A binder for this site on a TIGR00730 family Rossmann fold protein from Enterobacterales had to cover a helical surface of mixed chemistry. Isoleucine, leucine and methionine side chains lay among glutamates and lysines, so burying the nonpolar groups risked stripping water from the charged ones.

Target sequence: MIEAISTEIENIAAFKHNIVNAVGVFGSARIKESDNYYQQAKEVARRLVEHGYQVITGGGPGIMKAAIEGSQIAGMKSIALNIRLPFESDILPQKKLSLDFNYFMTRKLAFAQYCDAFIAMPGGFGTLDELFEMLTLIQTGKMSRKPVFLLGSEFWRNGIAWLRELRDSGLISATDLDNIFITDSADDVLDKLERNKNDQ

Starting minibinder, 74 residues: MFNPRIRKEYKELKAKYEELKKKAGNSLVFDFARDAFSELKRLYESGSDKFEEIFDEVARLILAVAKLINVSLQ

Modelled complex:
């Protein structure tokens, strides 16, 4: 186990030269091409790449596939951080810029090490799991404070209201939501990414 | 009790671990080094023959962590 984890950490270190201005994109694996959120994910990924950002996904279907497609339209392959499962996904159309993990913990480490920001599109428990992993790492100081965008305001409205309840009840700190932005537009994401970069 | 060569190797690795902890102990990646070194330390202090079985693996992990976060260790 230690040797396998060491290999994956070494691979993260070696692959790091491929990473510049990266944004992680999470979202539903089930959303289809006909869904407006699929097209929105594709559009935001395209705009990110056009403005010099890289897109990093978990390499799966749905929103992740939409983000991969958007990046390709803008002329750059996205980066996939794949998890190896017994029934490996058949949906990964391009793996040239990818890194494969046997462990969720090393894959999580790669997201934390590579991404300067995160976008959560609408999704289920898997998306929420990924979102809350990043929020917890930021809260605990295990990862530096980074912008987290909840893209899809109608979907996220009740979610952000619940998170505010956690804050108002004292279950998280007063400032733990300050890096979370709810939005519907790629322009707003880009504007906030640029402002955050300048404030650093 | 381990022989002097093994005791010296442990002491040297422990020093590298402590330097890494000082420079990056709050990071997510350091947790991997901490968990592995804690097991190695336990085996060393108990005199377990399993110490030698995992020593090189733990040393490799500490160096991999240091490399990922650009920390030079003596």
């Amino acid at each position: 186990m230690i040797e396998a984890i060491s290999t994956e950490i070494e691979n993260i270190a070696a692959f790091k030269h491929n990473i510049v201005n990266a944004v992680g994109v999470f979202g539903s694996a089930r959303i289809k091409e006909s869904d407006n959120y699929y097209q929105q994910a594709k559009e935001v990924a395209r705009r990110l790449v056009e403005h010099g950002y890289q897109v990093i996904t978990g390499g799966g279907p749905g929103i992740m596939k939409a983000a991969i497609e958007g990046s390709q339209i803008a002329g750059m392959k996205s980066i996939a951080l794949n998890i190896r499962l017994p029934f490996e996904s058949d949906i990964l159309p391009q793996k040239k810029l990818s890194l494969d993990f046997n462990y969720f913990m090393t894959r999580k480490l790669a997201f934390a090490q590579y991404c300067d920001a995160f976008i959560a599109m609408p999704g289920g428990f898997g998306t929420l799991d990924e979102l809350f992993e990043m929020l917890t790492l930021i809260q605990t100081g295990k990862m530096s404070r980074k912008p987290v965008f909840l893209l899809g305001s109608e979907f996220w409205r009740n979610g952000i209201a619940w998170l505010r309840e956690l804050r108002d009840s004292g279950l998280i700190s007063a400032t733990d939501l300050d890096n979370i932005f709810i939005t519907d537009s790629a322009d707003d994401v880009l504007d906030k990414l640029e402002r955050n970069k300048n404030d650093q | 009790m381990f022989n002097p060569r093994i005791r010296k190797e442990y002491k040297e690795l422990k020093a590298k671990y402590e330097e890494l902890k000082k420079k990056a102990g709050n990071s997510l990646v350091f947790d991997f080094a901490r968990d592995a070194f804690s097991e190695l330390k336990r085996l060393y202090e108990s005199g377990s023959d399993k110490f030698e079985e995992i020593f090189d693996e733990v040393a490799r992990l500490i160096l991999a962590v240091a490399k990922l976060i650009n920390v030079s260790l003596q």

All structures and outcomes here were predicted by a model, and none was checked by experiment.

## Mutant 1: D56R/E57Q

D56R/E57Q scored above the starting design and became the running best. On binder helix 3, Glu57 had lain against target Ile2 and Glu3, placing like charges together. Gln57 kept those contacts without the charge, plausibly relieving repulsion. Position 56 made no stable contact, although its charge reversal may have contributed.

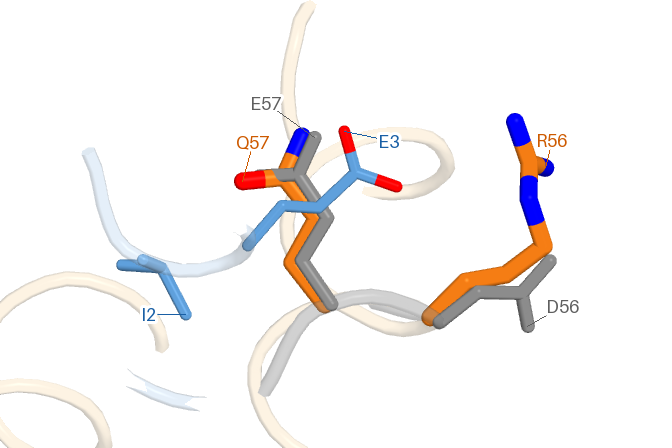
E57Q and D56R with target Ile2 and Glu3; old side chains are gray, new ones orange and target residues blue. Each close-up shows one of several predicted models, with close polar atoms joined by dashes; the text goes by what most predictions agree on, which may be fewer bonds.

## Mutant 2: Y10F/L28I

With Y10F/L28I, the modelled interface deteriorated. On binder helix 2, Leu28 had rested against target Leu109, Leu137 and Lys142. Isoleucine, which branches nearer the backbone, kept Leu137 and a backbone hydrogen bond to Lys142 but traded the other packing for Lys108, perhaps a poorer fit. Binder position 10 stayed outside the interface.

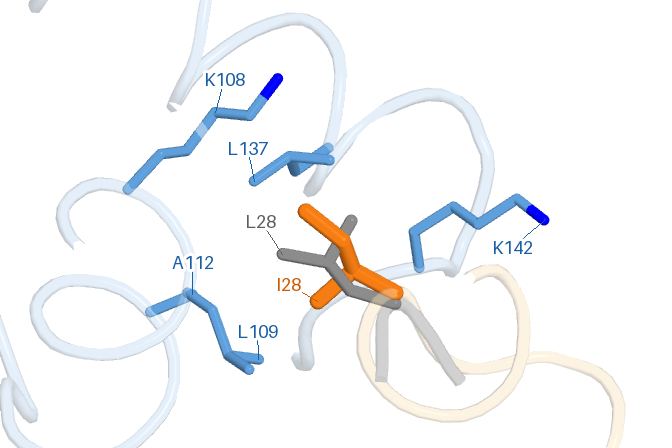
L28I with target Lys108, Leu109, Leu137 and Lys142.

## Mutant 3: L28F/L43A/F55L

L28F/L43A/F55L was a better predicted binder and was carried forward. Binder Phe28 retained leucine's contacts and added target Lys108, suggesting that the ring covered this patch more fully. Positions 43 and 55 lacked stable target contacts, but their effects were not separated from the ring's.

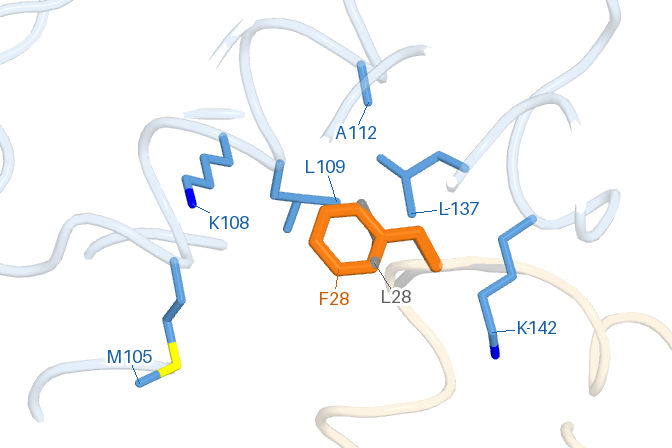
L28F with target Lys108, Leu109, Leu137 and Lys142.

## Mutant 4: E39Y/L68R

E39Y/L68R scored far below the running best. Leu68, on binder helix 3, had nestled among target Ile9, Ile12, Ala13, Leu109 and Gln113, whereas binder Glu39 only grazed Ile2. The mutant could not be placed reliably, so its contacts were unknown; a charge in that largely nonpolar patch was a likely cause.

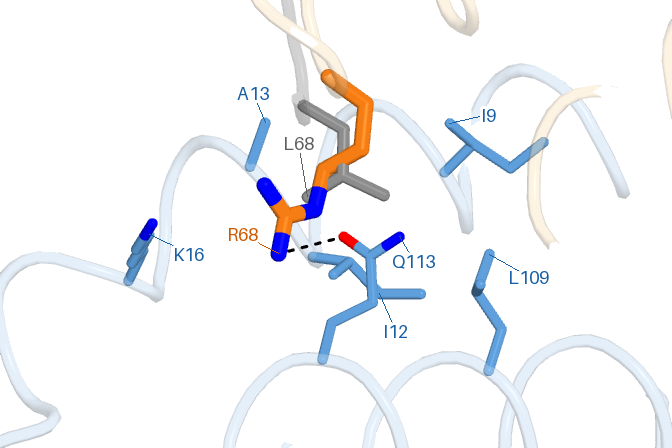
L68R with target Ile9, Ile12, Ala13 and Leu109.

## Mutant 5: V29M/L68K

V29M/L68K was a far poorer predicted binder. Binder Val29 and Leu68 had both touched target Leu109, and again no trustworthy arrangement emerged. Lysine, like arginine, is costly to bury, though the longer Met29 may also have interfered.

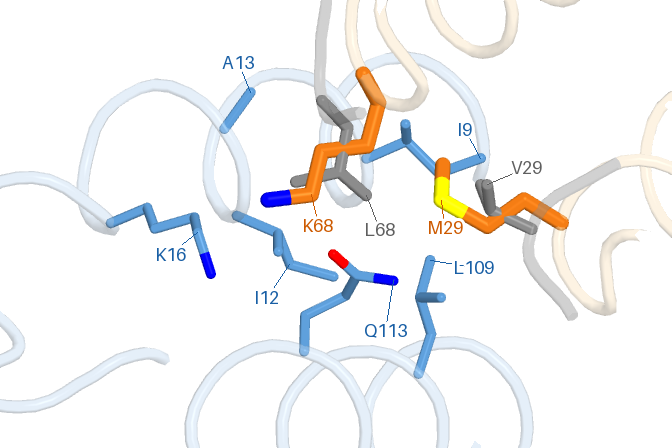
L68K and V29M with target Ile9, Ile12, Leu109 and Gln113.

## Mutant 6: E19Q/V29A

After E19Q/V29A, the modelled interface improved, and both changes were kept. Binder Val29 had pressed against target Leu109; alanine only brushed Leu109 and Gln113. Meanwhile binder Leu61 shifted from target Ser6 to nonpolar Ile5, so the smaller residue may have let the helices settle differently. Position 19, on binder helix 1, made no lasting contact.

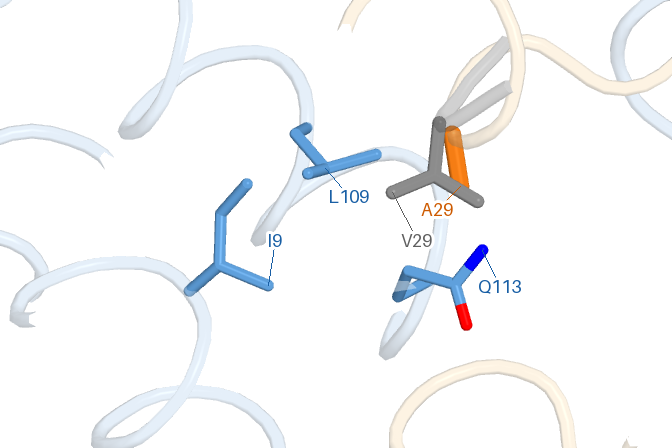
V29A with target Ile9, Leu109 and Gln113.

## Mutant 7: S27Q/F32V

S27Q/F32V scored below the running best. Phe32, on binder helix 2, had spanned target Ile5, Ile9, Met105, Thr106 and Leu109, while valine reached only Met105. That lost packing probably mattered more than the change at binder loop position 27, which remained peripheral.

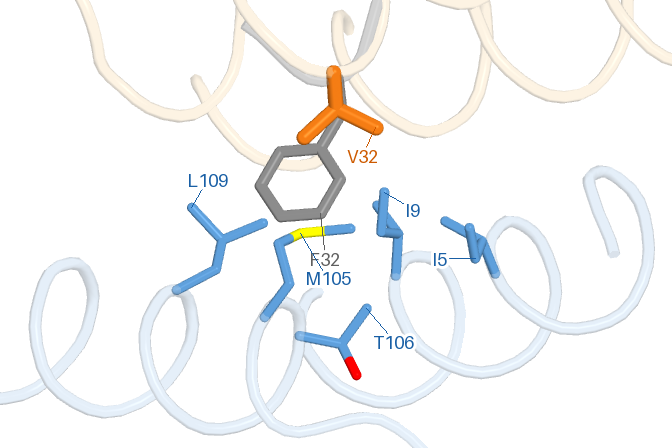
F32V with target Ile5, Ile9, Met105, Thr106 and Leu109.

## Mutant 8: S27E/R34V/R60E

S27E/R34V/R60E gave a poorer predicted binder. Arg60, on binder helix 3, had formed a salt bridge with target Glu10 and hydrogen bonds to Thr7 and the Glu3 backbone. Glutamate lost these and faced an acidic surface. This apparently outweighed any relief from removing binder Arg34 near target Lys142; position 27 stayed marginal.

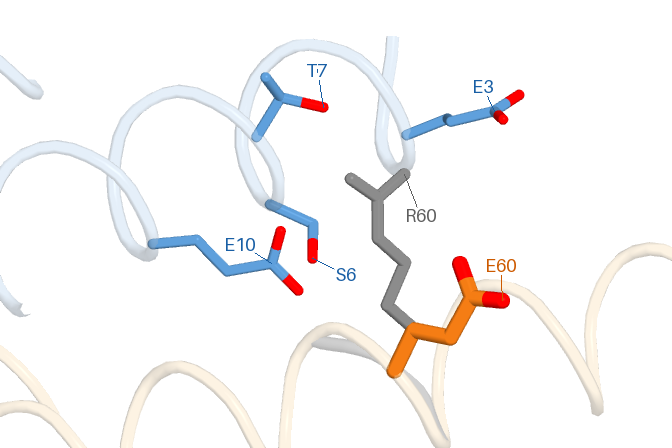
R60E with target Glu3, Ser6, Thr7 and Glu10.

## Mutant 9: D31T/R60H/L68Q

With D31T/R60H/L68Q, the modelled interface deteriorated sharply. Salt bridges from binder Asp31 to target Lys142 and from Arg60 to target Glu10 disappeared, although His60 still made hydrogen bonds. Binder Gln68 hydrogen-bonded to target Gln113 but gave up Ile12 and Leu109. Any of these losses could have contributed.

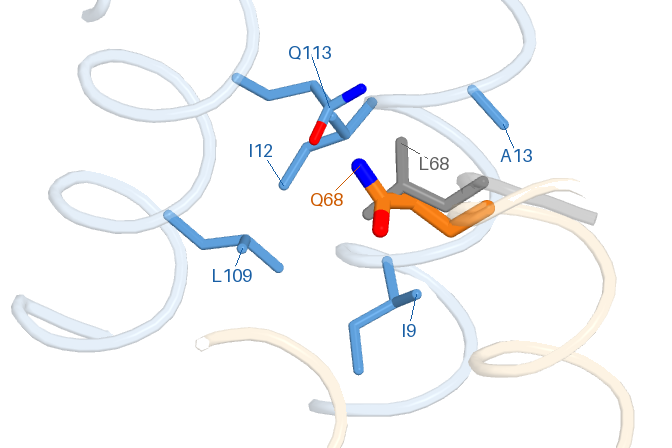
L68Q with target Ile9, Ile12, Ala13, Leu109 and Gln113.

## Mutant 10: F28W/F32L

F28W/F32L scored far below the running best. Binder Trp28 kept phenylalanine's packing and reached target Glu133, but lost the backbone hydrogen bond to Lys142; binder Asn26 lost its bond to target Gly141. Binder Leu32 held only Ile9 and Met105. The larger ring may have displaced the neighboring backbone while leucine left surface uncovered.

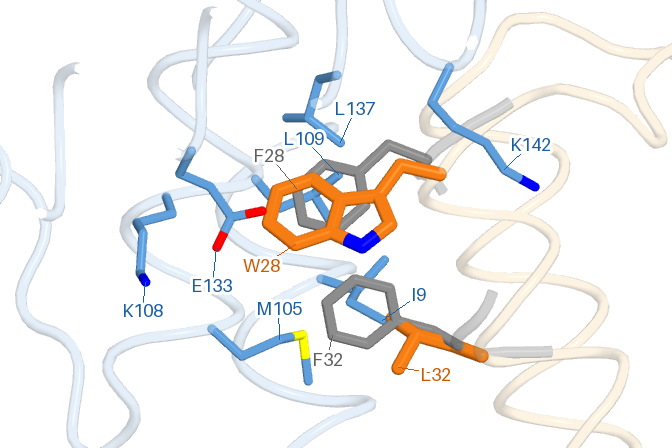
F28W and F32L with target Ile9, Met105, Glu133 and Lys142.

## Mutant 11: F28V/A64Y

F28V/A64Y made a much poorer predicted binder. Binder Val28 no longer reached target Lys108 or Ala112. On binder helix 3, Ala64 had fitted against target Ile9 and Glu10; tyrosine hydrogen-bonded to Glu10 but left Ile9, possibly because it was too bulky for that space.

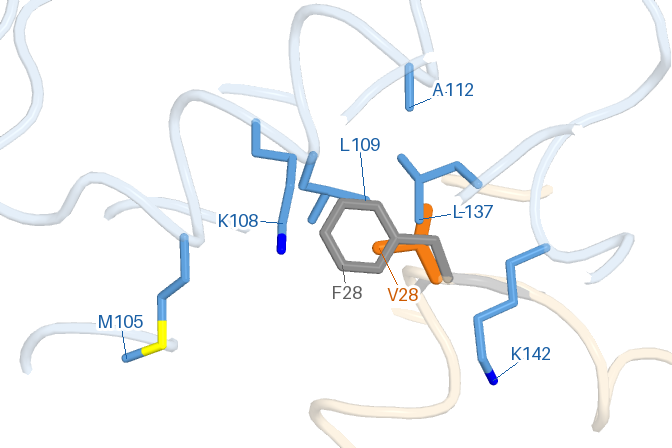
F28V with target Lys108, Leu109, Ala112 and Leu137.

## Mutant 12: F28R/A64G

Under F28R/A64G, the modelled interface deteriorated. Binder Arg28 gained a salt bridge to target Glu133 but lost Lys108, Ala112 and the backbone bond to Lys142. Binder Gly64, lacking alanine's methyl group, scarcely met target Ile9 and Glu10. The new charge pair seemingly failed to repay those losses.

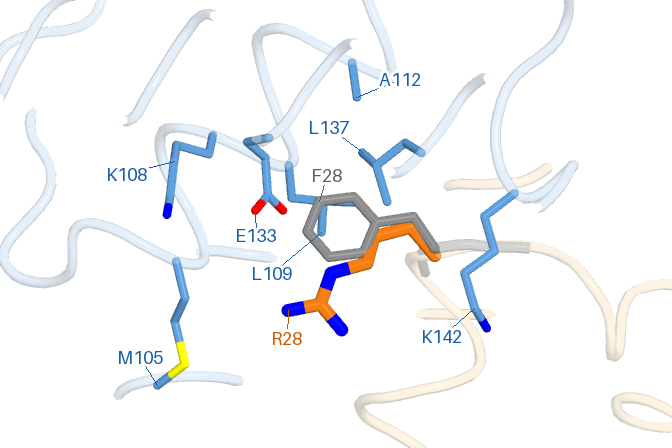
F28R with target Leu109, Glu133, Leu137 and Lys142.

## Mutant 13: S27R/E39D

S27R/E39D scored about level with the running best and was not kept. Binder position 27 still only skimmed target Lys142, and position 39 lost its faint contact with target Ile2. Binder Asn26 switched its hydrogen bond from the backbone of target Gly141 to that of Thr140, apparently an even exchange.

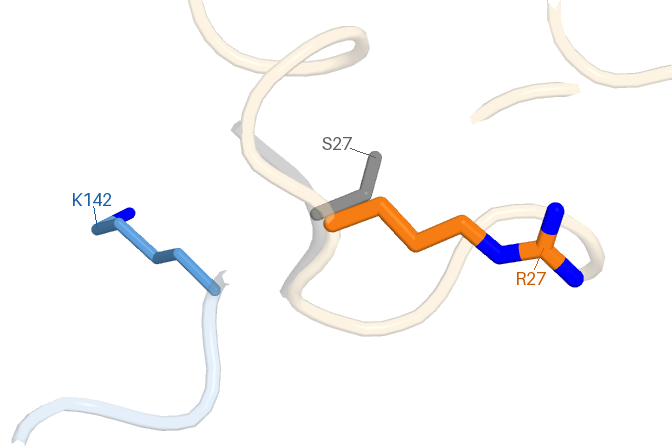
S27R with target Lys142.

## Mutant 14: N26R/L61Y

N26R/L61Y was a far poorer predicted binder. In the binder loop, Arg26 lost asparagine's hydrogen bond to target Gly141. Binder Tyr61 kept leucine's contacts with target Ile2 and Ile5 and added Ser6 and Ile9. The missing bond or crowding by the ring could have been responsible.

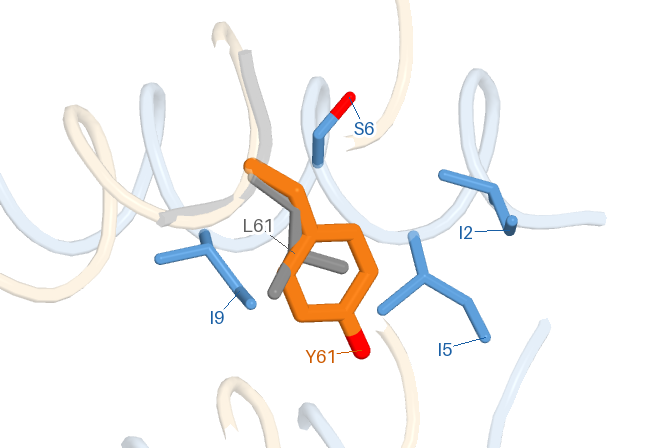
L61Y with target Ile2, Ile5, Ser6 and Ile9.

## Mutant 15: F32W/R34Y/E39I

With F32W/R34Y/E39I, the modelled interface deteriorated greatly. Binder Trp32 retained phenylalanine's partners except target Thr106, while Tyr34 and Ile39 made little or no contact. Binder Phe28 lost target Lys108, and Leu61 lost target Ile5. These modest shifts did not clearly explain so large a decline.

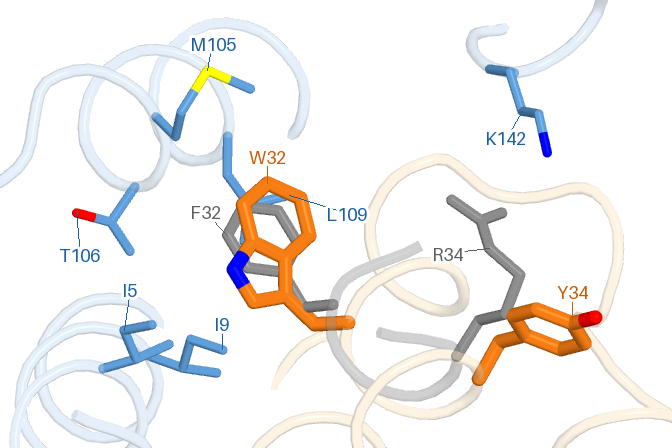
F32W and R34Y with target Ile5, Ile9, Met105 and Lys142.

## Mutant 16: F32I/Q57I

F32I/Q57I scored far below the running best. Binder Ile32 reached only target Ile9 and Met105, and binder Leu61 slipped off Ile2 and Ile5. Since binder Ile57 preserved glutamine's contacts, loss of the ring was the likelier cause.

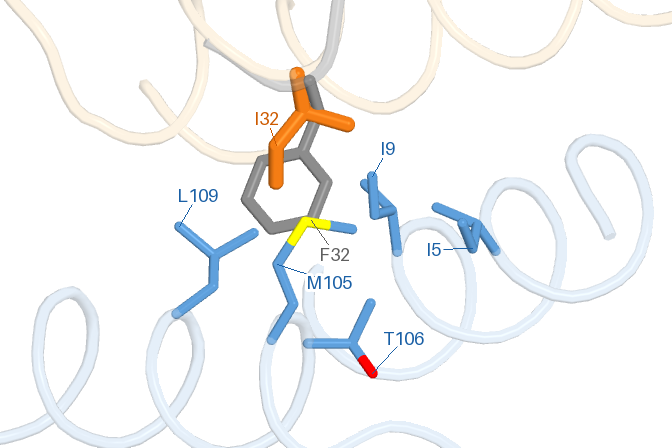
F32I with target Ile5, Ile9, Met105 and Leu109.

## Mutant 17: D31E/Q57V/A64I

D31E/Q57V/A64I yielded a much poorer predicted binder. Each changed residue kept its partners, but binder Arg60 lost its contact with target Ser6 and its hydrogen bond to Thr7. The bulkier Ile64, one helical turn from Arg60, may have wedged the surfaces apart.

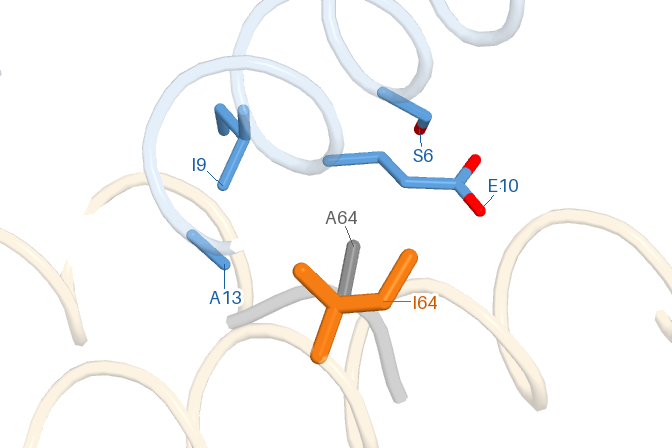
A64I with target Ser6, Ile9, Glu10 and Ala13.

## What the predictions favored

The overall best was mutant 6, which carried E19Q/L28F/V29A/L43A/F55L/D56R/E57Q. It scored far above the start, with a confidently predicted interface.

Final sequence: MFNPRIRKEYKELKAKYEQLKKKAGNSFAFDFARDAFSELKRAYESGSDKFEEILRQVARLILAVAKLINVSLQ

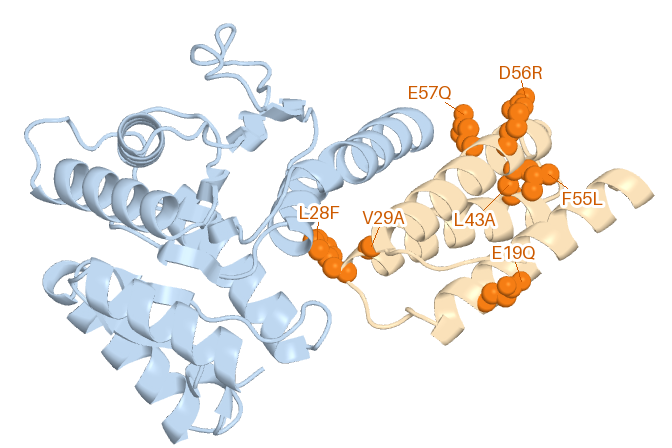
The final complex, with the target pale blue, the binder pale orange and side chains differing from the start as orange spheres.

Every mutant combined changes, so preferences at single positions remained inferences. The predictions favored a nonpolar center on the binder: Phe28 against target Lys108, Leu109, Ala112 and Leu137; Phe32 reaching from target Ile5 and Ile9 to Met105 and Leu109; and Leu68 beside target Ile9 and Ile12. Binder Leu61 and small alanines at 29 and 64 completed the fit.

Around that center, they favored complementary polar groups: binder Asp31 with target Lys142, binder Arg60 with target Glu10, neutral Gln57 beside target Glu3, and hydrogen bonds from Asn26 and the Phe28 backbone to the target loop. Designs fared worse with charged or polar residues at binder position 68, aliphatic residues or tryptophan at 32, valine, arginine or tryptophan at 28, glutamate at 60, or extra bulk at 61 and 64. Matching size and charge appeared to matter more than simply adding contacts.